# Mutations in a minibinder against Parabacteroides structural protein P5

The target is structural protein P5 from Parabacteroides: MAKQPRGIRNNNPGNIRNSERNDWNGEVSKADKKDQAFEEFKTMADGVRAMMLLLQKYQRSYNLHTVKELVERWAPRNENNTAAYVRTVCKEMQMPECCGLDLTDKGTMCALVDAMCYVENGVHIDMADIEAGWEKM

The starting binder is: QAIDRAAALANYPRGREIMRENRRAMRAEYFRRLAEAEGMPPAARQEALNKILNDLLYHRFTYRSVDEKLGLAEEASAVWREILGKILELRQ

This is the structural model for those sequences.
Amino acid sequence: MAKQPRGIRNNNPGNIRNSERNDWNGEVSKADKKDQAFEEFKTMADGVRAMMLLLQKYQRSYNLHTVKELVERWAPRNENNTAAYVRTVCKEMQMPECCGLDLTDKGTMCALVDAMCYVENGVHIDMADIEAGWEKM
Amino acid sequence: QAIDRAAALANYPRGREIMRENRRAMRAEYFRRLAEAEGMPPAARQEALNKILNDLLYHRFTYRSVDEKLGLAEEASAVWREILGKILELRQ
């Protein structure tokens, strides 16, 4: 059987990397982790919550507001890959790259996460899991 | 929940027609709110426009899946784009 995308299998739809500095609520225990590079969460809602908390930190702490700014911080890959990521998120959201987003608003955050998870995984995750991630914050 | 109510339309016998009626009503309410915001002092107008934008983003998120299942994605996109265009016009 073909395997699920990595972010879906890991309940980590934002593909957050493992970090010695961060312990995420809802993380799989170290004894049970199987992915050396990326975080693993117990539920998809846990992975969504982690993604939302990190995005809110970007906006609050780094004053990042637009899709372009947020994605450039999220995925600082090479310029071509990051630009393609930004364009796809904006297409999914039908938003200009330069339009500021209020990530303290549930609807705005859910829409952003839905689009970013599509880019990260090649499929949309369950919208109920996105809402559950918001409610877990 | 709005997502649950939206998803239920994909299984209703007249789900497509009901969604079109709902979107017409949503569009009318958005333009009423936009007209109201246009008449506000600048600071209040920007705050109202931000709330309208937030609601628009949630509605697009809420209805994305069901609009795809009902074959309404293109006409929904046109309505959402029209509303966004007015928001951006009024922000200037």

All structures and binding effects described here are predicted by computation, not measured.

## Y12P

What happens when proline replaces the binder's Y12, a helix 2 residue with no lasting target contact?

Computed binding goes up sharply, and this variant becomes the reference, the design on which mutations are made and judged. P12 makes no lasting contact either, but binder T62 now meets target M127, while binder I3 leaves target M127 and E131. The benefit is probably indirect, perhaps from proline restricting the backbone.

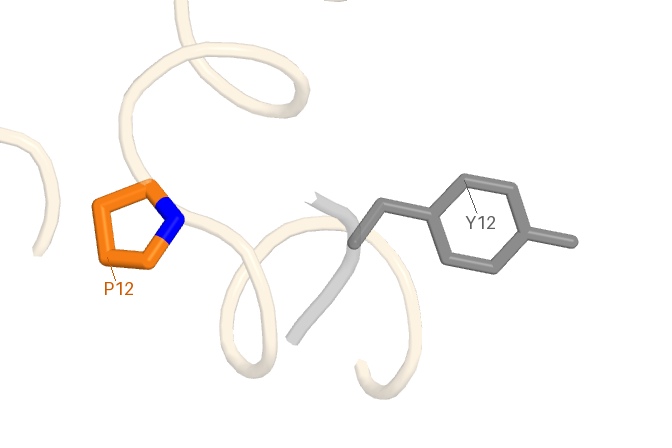
Y12P, with the old binder laid onto the new pose, the old side chain gray and the new orange; target residues, otherwise blue, are too distant to appear. Dashes in these pictures mark polar contacts in a single prediction; the text counts only contacts that most of the models share.

## R60Y and W80Y

Binder R60 hydrogen-bonds to target Q94 and the E92 backbone, while W80 grazes Q94. What if both become tyrosine?

The pair is predicted to be strongly deleterious. Y60 keeps the backbone bond and lies against E92 and Q94, but no longer bonds to Q94, which Y80 only grazes. Losing that bond or the flexible, charged side chain may be responsible, though neither mutation is isolated.

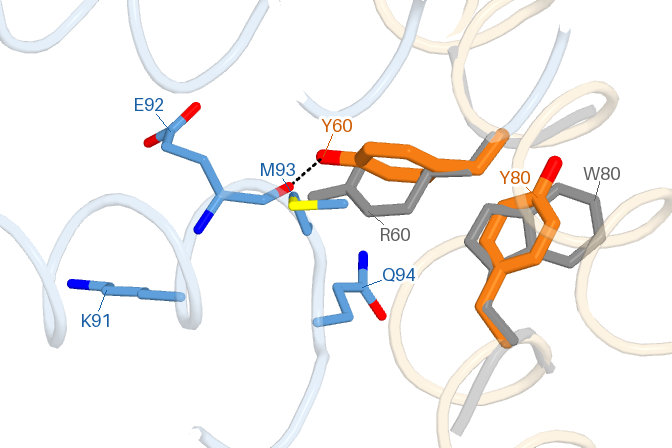
R60Y and W80Y beside target K91, E92, M93 and Q94.

## F61Y and S77T

Binder F61 nestles among target C110, A111, D114, M127, I130 and E131, and S77 hydrogen-bonds to target Q94. How do tyrosine at 61 and threonine at 77 fare?

Computed binding goes down. Y61 loses E131, T77 touches Q94 without bonding, and binder R60 also loses its Q94 bond. The cost could come from a hydroxyl in a largely nonpolar patch, from poorer bonding around Q94, or both.

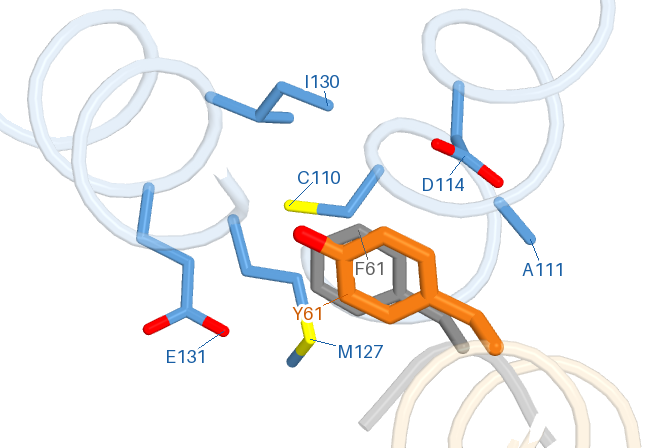
F61Y among target C110, A111, D114, M127, I130 and E131.

## R5L and R60K

Binder R5 brushes target M127, and R60 bonds to target Q94 and the E92 backbone. What follows if they become leucine and lysine, respectively?

Together they are predicted to be deleterious. L5 has no stable contact, and binder T62 loses M127. K60 still bonds to Q94, but its backbone partner shifts to target M93. Reduced cover of M127 may contribute, although this variant cannot separate the two mutations.

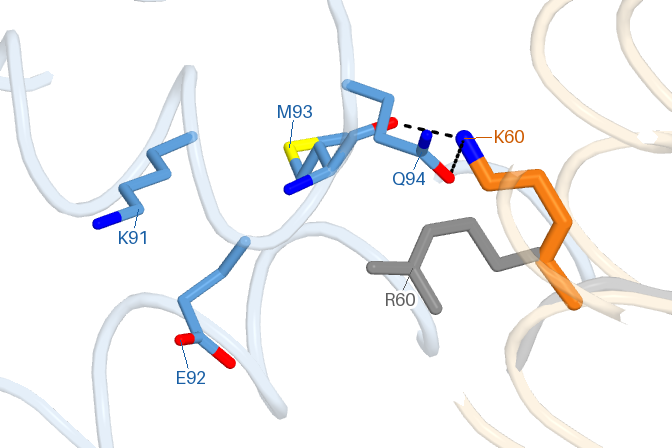
R60K with target K91, E92, M93 and Q94.

## F61M and T62A

Binder F61 occupies the patch around target A111 and I130, and T62 rests on target M127. What do methionine at 61 and alanine at 62 do?

Computed binding goes down steeply. M61 does not reach I130 or E131, and A62 hardly meets M127. Both side chains are smaller than those they replace, so together they probably leave this surface underfilled.

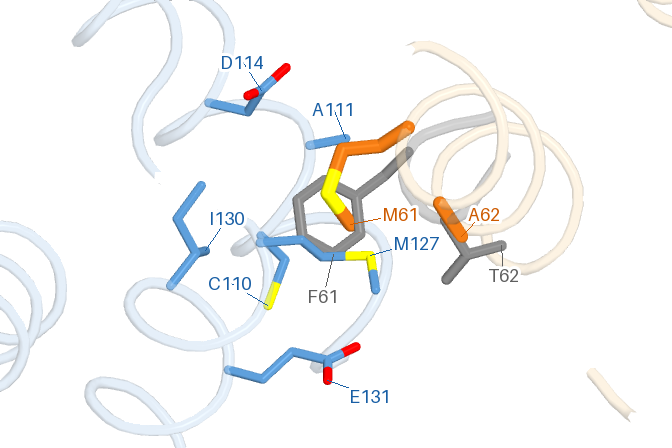
F61M and T62A facing target C110, A111, D114, M127, I130 and E131.

## N50R and R81Q

Binder N50 has no lasting contact, and R81 only skims target Q94. What comes of arginine at 50 and glutamine at 81?

The combination is predicted to be beneficial, and both mutations enter the reference. R50 reaches target D102 and D105, forming a salt bridge with D105, while Q81 hydrogen-bonds to the Q94 backbone. Binder N54 now bonds to the backbone of target G107 and T108. A long, positive side chain plausibly suits the acidic loop, but either mutation could supply the gain.

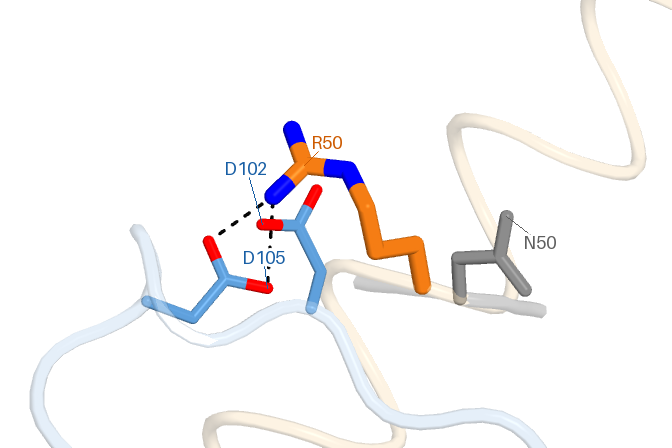
N50R next to target D102 and D105.

## R5V and L53K

Binder R5 lightly touches target M127, and L53 sits against target M95. How does the design respond to valine at 5 and lysine at 53?

Its computed binding goes down. V5 makes no stable contact. K53 keeps M95, adds target C99 and bonds to the G100 backbone, yet binder R50 loses its D102 contact and D105 salt bridge. Another positive charge so close may displace R50, though the change at 5 could also matter.

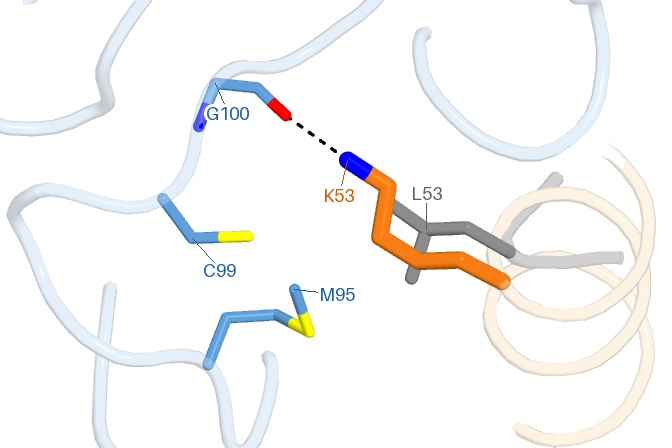
L53K near target M95, C99 and G100.

## Y30L and W80T

Binder Y30, in helix 2, has no lasting target contact, and W80, in helix 4, grazes target Q94. What if they shrink to leucine and threonine, respectively?

Computed binding goes up, and the reference takes on both mutations. T80 settles against Q94, while L30 still has no stable contact. Binder R5 and Y58 gain packing against target M127 and K106, respectively. Threonine may fit beside Q94 more easily than tryptophan, but an indirect effect of L30 is also possible.

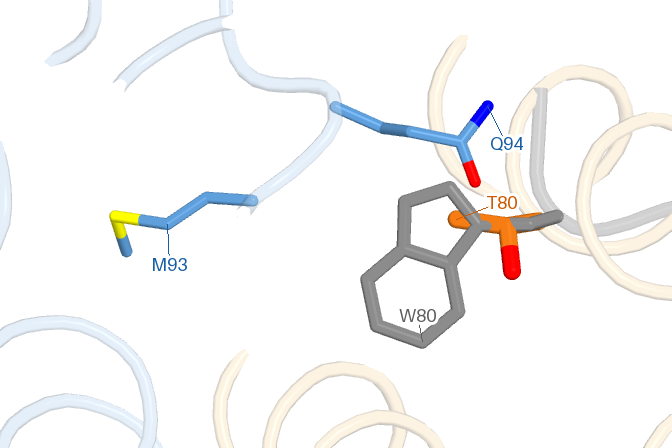
W80T alongside target M93 and Q94.

## L57F and R91V

Binder L57 lies against target M95 and T108, while R91 brushes target C99 and G100. What is the effect of phenylalanine at 57 with valine at 91?

It is predicted to be strongly deleterious. F57 adds target M93 and A111, but binder L53 loses M95 and F61 loses A111. V91 has no stable contact. The larger ring may crowd its neighbors, although its share of the loss is uncertain.

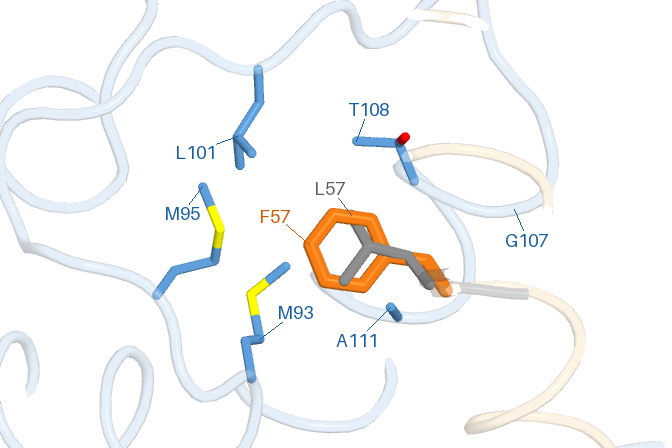
L57F amid target M93, M95, T108 and A111.

## R50W and R64K

Binder R50 forms salt bridges with target D102 and D105, while R64 pairs with target D114 and hydrogen-bonds to H124. What happens with tryptophan at 50 and lysine at 64?

Computed binding goes down markedly. W50 lies on target G100, L101 and D102 but has no charge to pair. K64 leaves D114 and H124 for a salt bridge with target E92. Disrupting both charged anchors probably explains the drop.

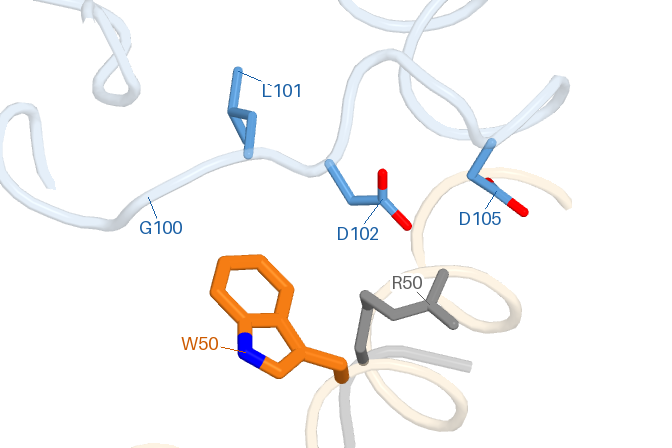
R50W by target G100, L101, D102 and D105.

## N54K and R60Q

Binder N54 bonds to the backbone of target G107 and T108, and R60 to target Q94 and the E92 backbone. How do lysine at 54 and glutamine at 60 compare?

They are predicted to be highly deleterious. K54 keeps only a contact with target D105, Q60 bonds only to the target's M93 backbone, and binder R50 loses packing and its D105 salt bridge. The damage may be spread across both polar networks.

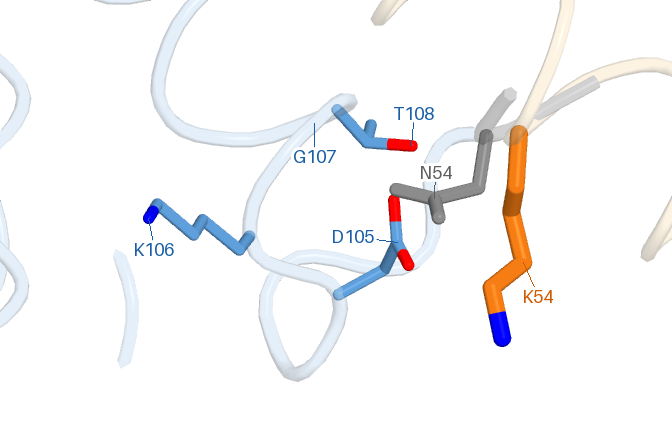
N54K with target D105, K106, G107 and T108.

## L57V and R64K

Binder L57 contacts target M95 and T108, and R64 holds target D114 and H124. What results from the conservative swaps to valine and lysine?

Computed binding goes down by a wide margin. V57 keeps the same partners, but K64 turns toward target E92 and Q94, and binder R50 loses target D105. Lysine again abandons D114 and H124, suggesting that positive charge alone cannot hold them.

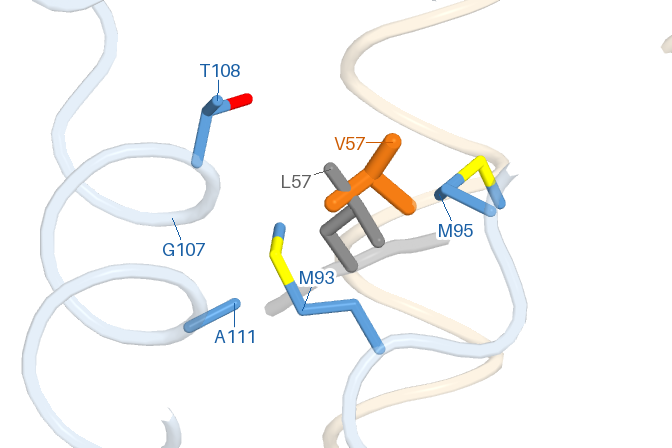
L57V against target M93, M95, G107, T108 and A111.

## R60K

What does lysine do on its own in place of binder R60, which bonds to target Q94 and the E92 backbone?

The mutation is predicted to be neutral, so the reference keeps arginine. K60 gives up the E92 bond but retains the Q94 bond and touches target M93. A long, positive side chain that bonds to Q94 seems sufficient. This points toward R5L in the earlier pair, although the reference has since changed.

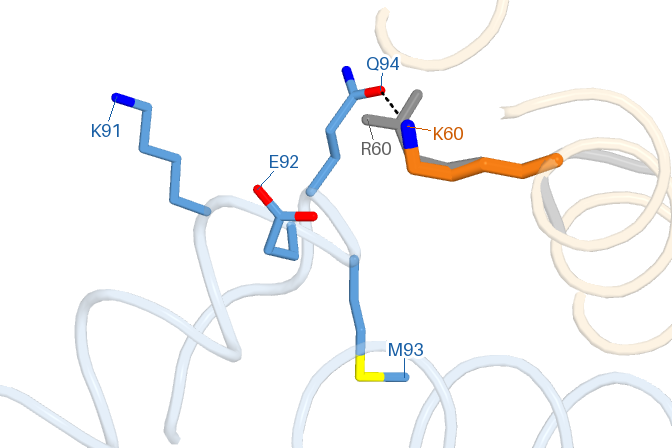
R60K beside target K91, E92, M93 and Q94.

## F61R

Binder F61 is surrounded by target C110, A111, D114, M127, I130 and E131. What if arginine takes its place?

Computed binding goes down drastically. The variant has no reliably predicted pose, so its contacts cannot be described. Despite the nearby acidic residues, this patch probably needs a nonpolar ring and penalizes a buried charge.

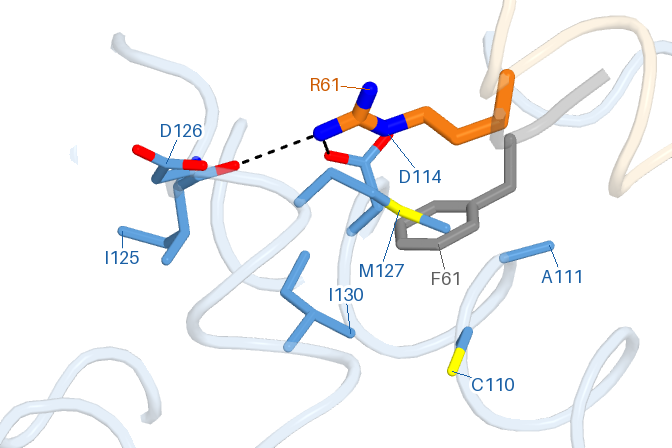
F61R with target C110, A111, D114, M127 and I130.

## R91M

Binder R91 only just reaches target C99 and G100. How does methionine fare there?

It is predicted to be neutral and is not carried forward. M91 makes no lasting contact, and binder Q81 loses its bond to the target's Q94 backbone. Neither that bond nor arginine's light touch appears essential.

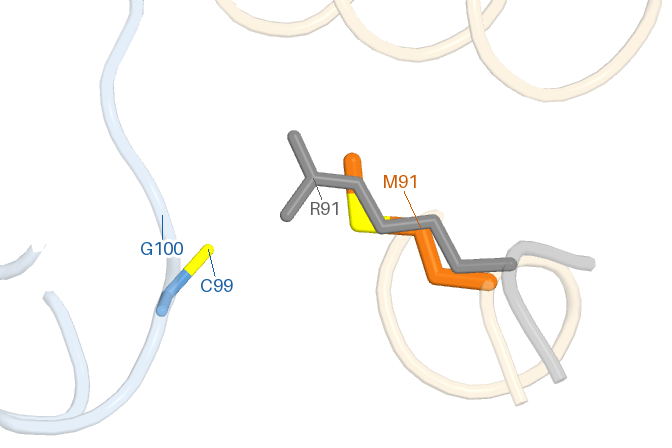
R91M near target C99 and G100.

## L57M and Q81Y

Binder L57 rests on target M95 and T108, and Q81 bonds to the target's Q94 backbone. What changes with methionine at 57 and tyrosine at 81?

Computed binding stays about level, and the reference stands. M57 adds target A111, Y81 merely grazes Q94, and binder L53 and L84 lose M95. Flexible methionine may be tolerated at 57, or gains and losses may cancel.

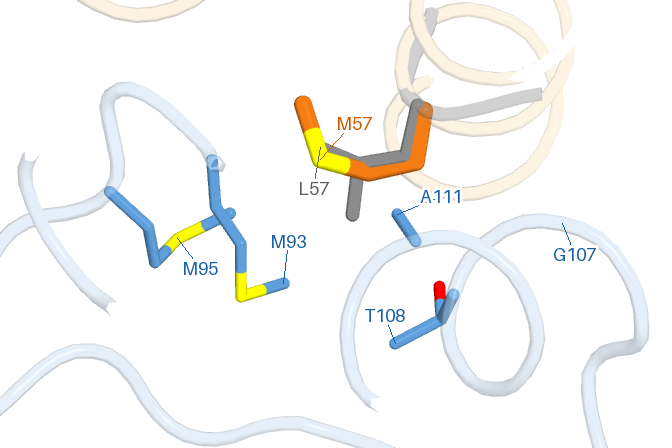
L57M among target M93, M95, G107, T108 and A111.

## T62I and R64K

Binder T62 touches target M127, and R64 engages target D114 and H124. Where do isoleucine at 62 and lysine at 64 lead?

This variant is predicted to be deleterious. I62 scarcely meets M127, K64 pairs with target E92, and binder R50 loses target D105. Every variant containing R64K lowers computed binding, which suggests that arginine's reach and hydrogen bonding matter, though the mutation is never tested alone.

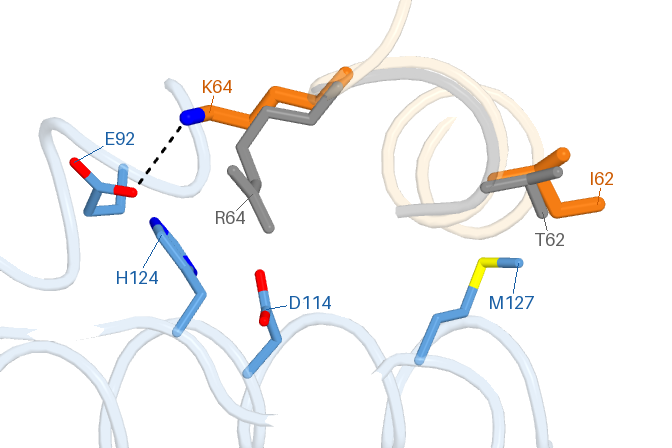
R64K and T62I with target E92, D114, H124 and M127.

## R91W

What happens when binder R91, in faint contact with target C99 and G100, becomes tryptophan?

Computed binding goes down sharply. W91 has no stable target contact, yet binder R50 loses target D105, and binder N54 trades its bond to the target's G107 backbone for bonds to D102 and T108. Local contacts do not explain this. Since methionine is tolerated, tryptophan's bulk may shift the binder's helices.

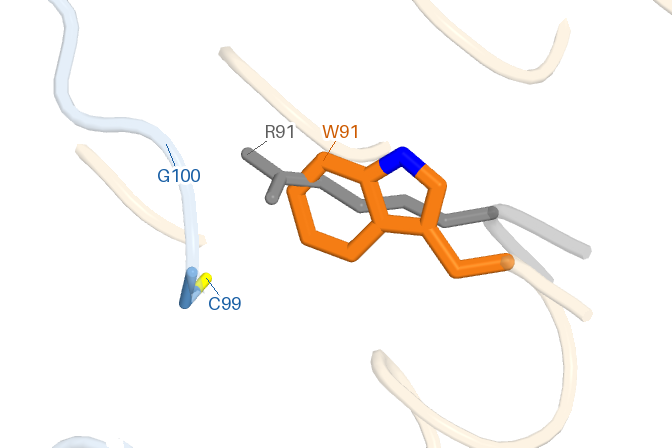
R91W beside target C99 and G100.

## N54Q

Binder N54 touches target D105 and bonds to the G107 and T108 backbone. What does lengthening it to glutamine do?

The mutation is predicted to be strongly deleterious. Q54 still touches D105 but bonds to target D102 instead of the backbone, and binder R50 loses packing on both aspartates and its D105 salt bridge. The amide group is unchanged, so length is the likely problem.

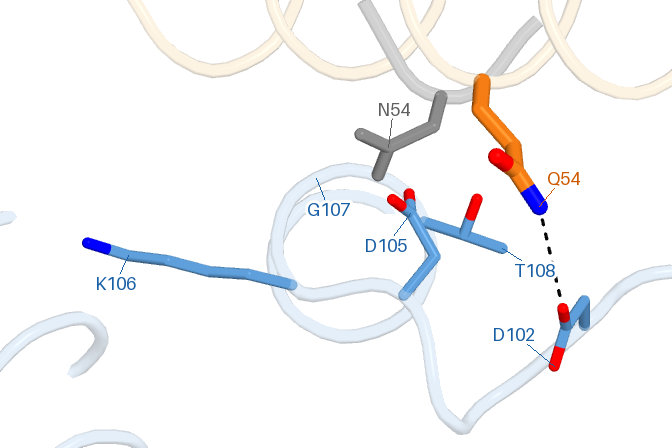
N54Q facing target D102, D105, K106, G107 and T108.

## What does this target want from a binder?

The best design carries Y12P, Y30L, N50R, W80T and R81Q, with a confidently modelled interface and computed binding far above that of the start. Its sequence is: QAIDRAAALANPPRGREIMRENRRAMRAELFRRLAEAEGMPPAARQEALRKILNDLLYHRFTYRSVDEKLGLAEEASAVTQEILGKILELRQ

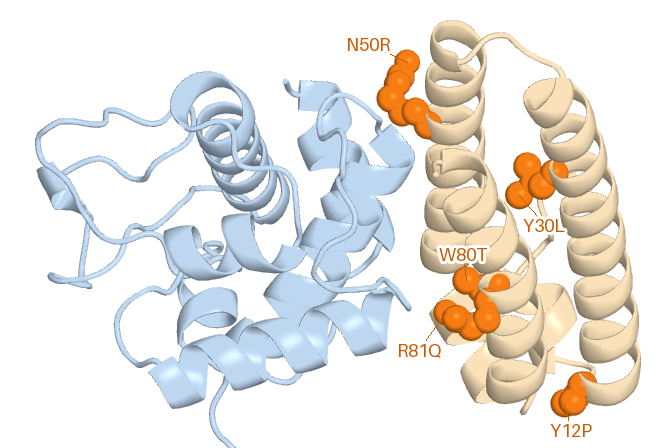
The whole final complex, with the target pale blue, the binder pale orange and side chains that differ from the start as orange spheres.

The predictions favor an interface carried by binder helix 3, with a nonpolar center. Phenylalanine at 61 fills the patch around target A111, M127 and I130, while leucines at 53 and 57, joined by 84 from helix 4, cover target M95.

Around that center, they favor precisely placed polar groups: arginine at 50 for target D102 and D105, asparagine at 54 for the G107 and T108 backbone, and arginine at 64 for D114 and H124. Target Q94 suits arginine or lysine at 60, supported by small polar residues at 77 and 80. Away from the interface, proline is favored at 12.

The clearest things to avoid are arginine at 61, a longer side chain at 54 and tryptophan at 91, each predicted to be strongly deleterious alone. Paired mutations also argue, less directly, against aromatic rings at 50, 57 or 60 and lysine at 53 or 64.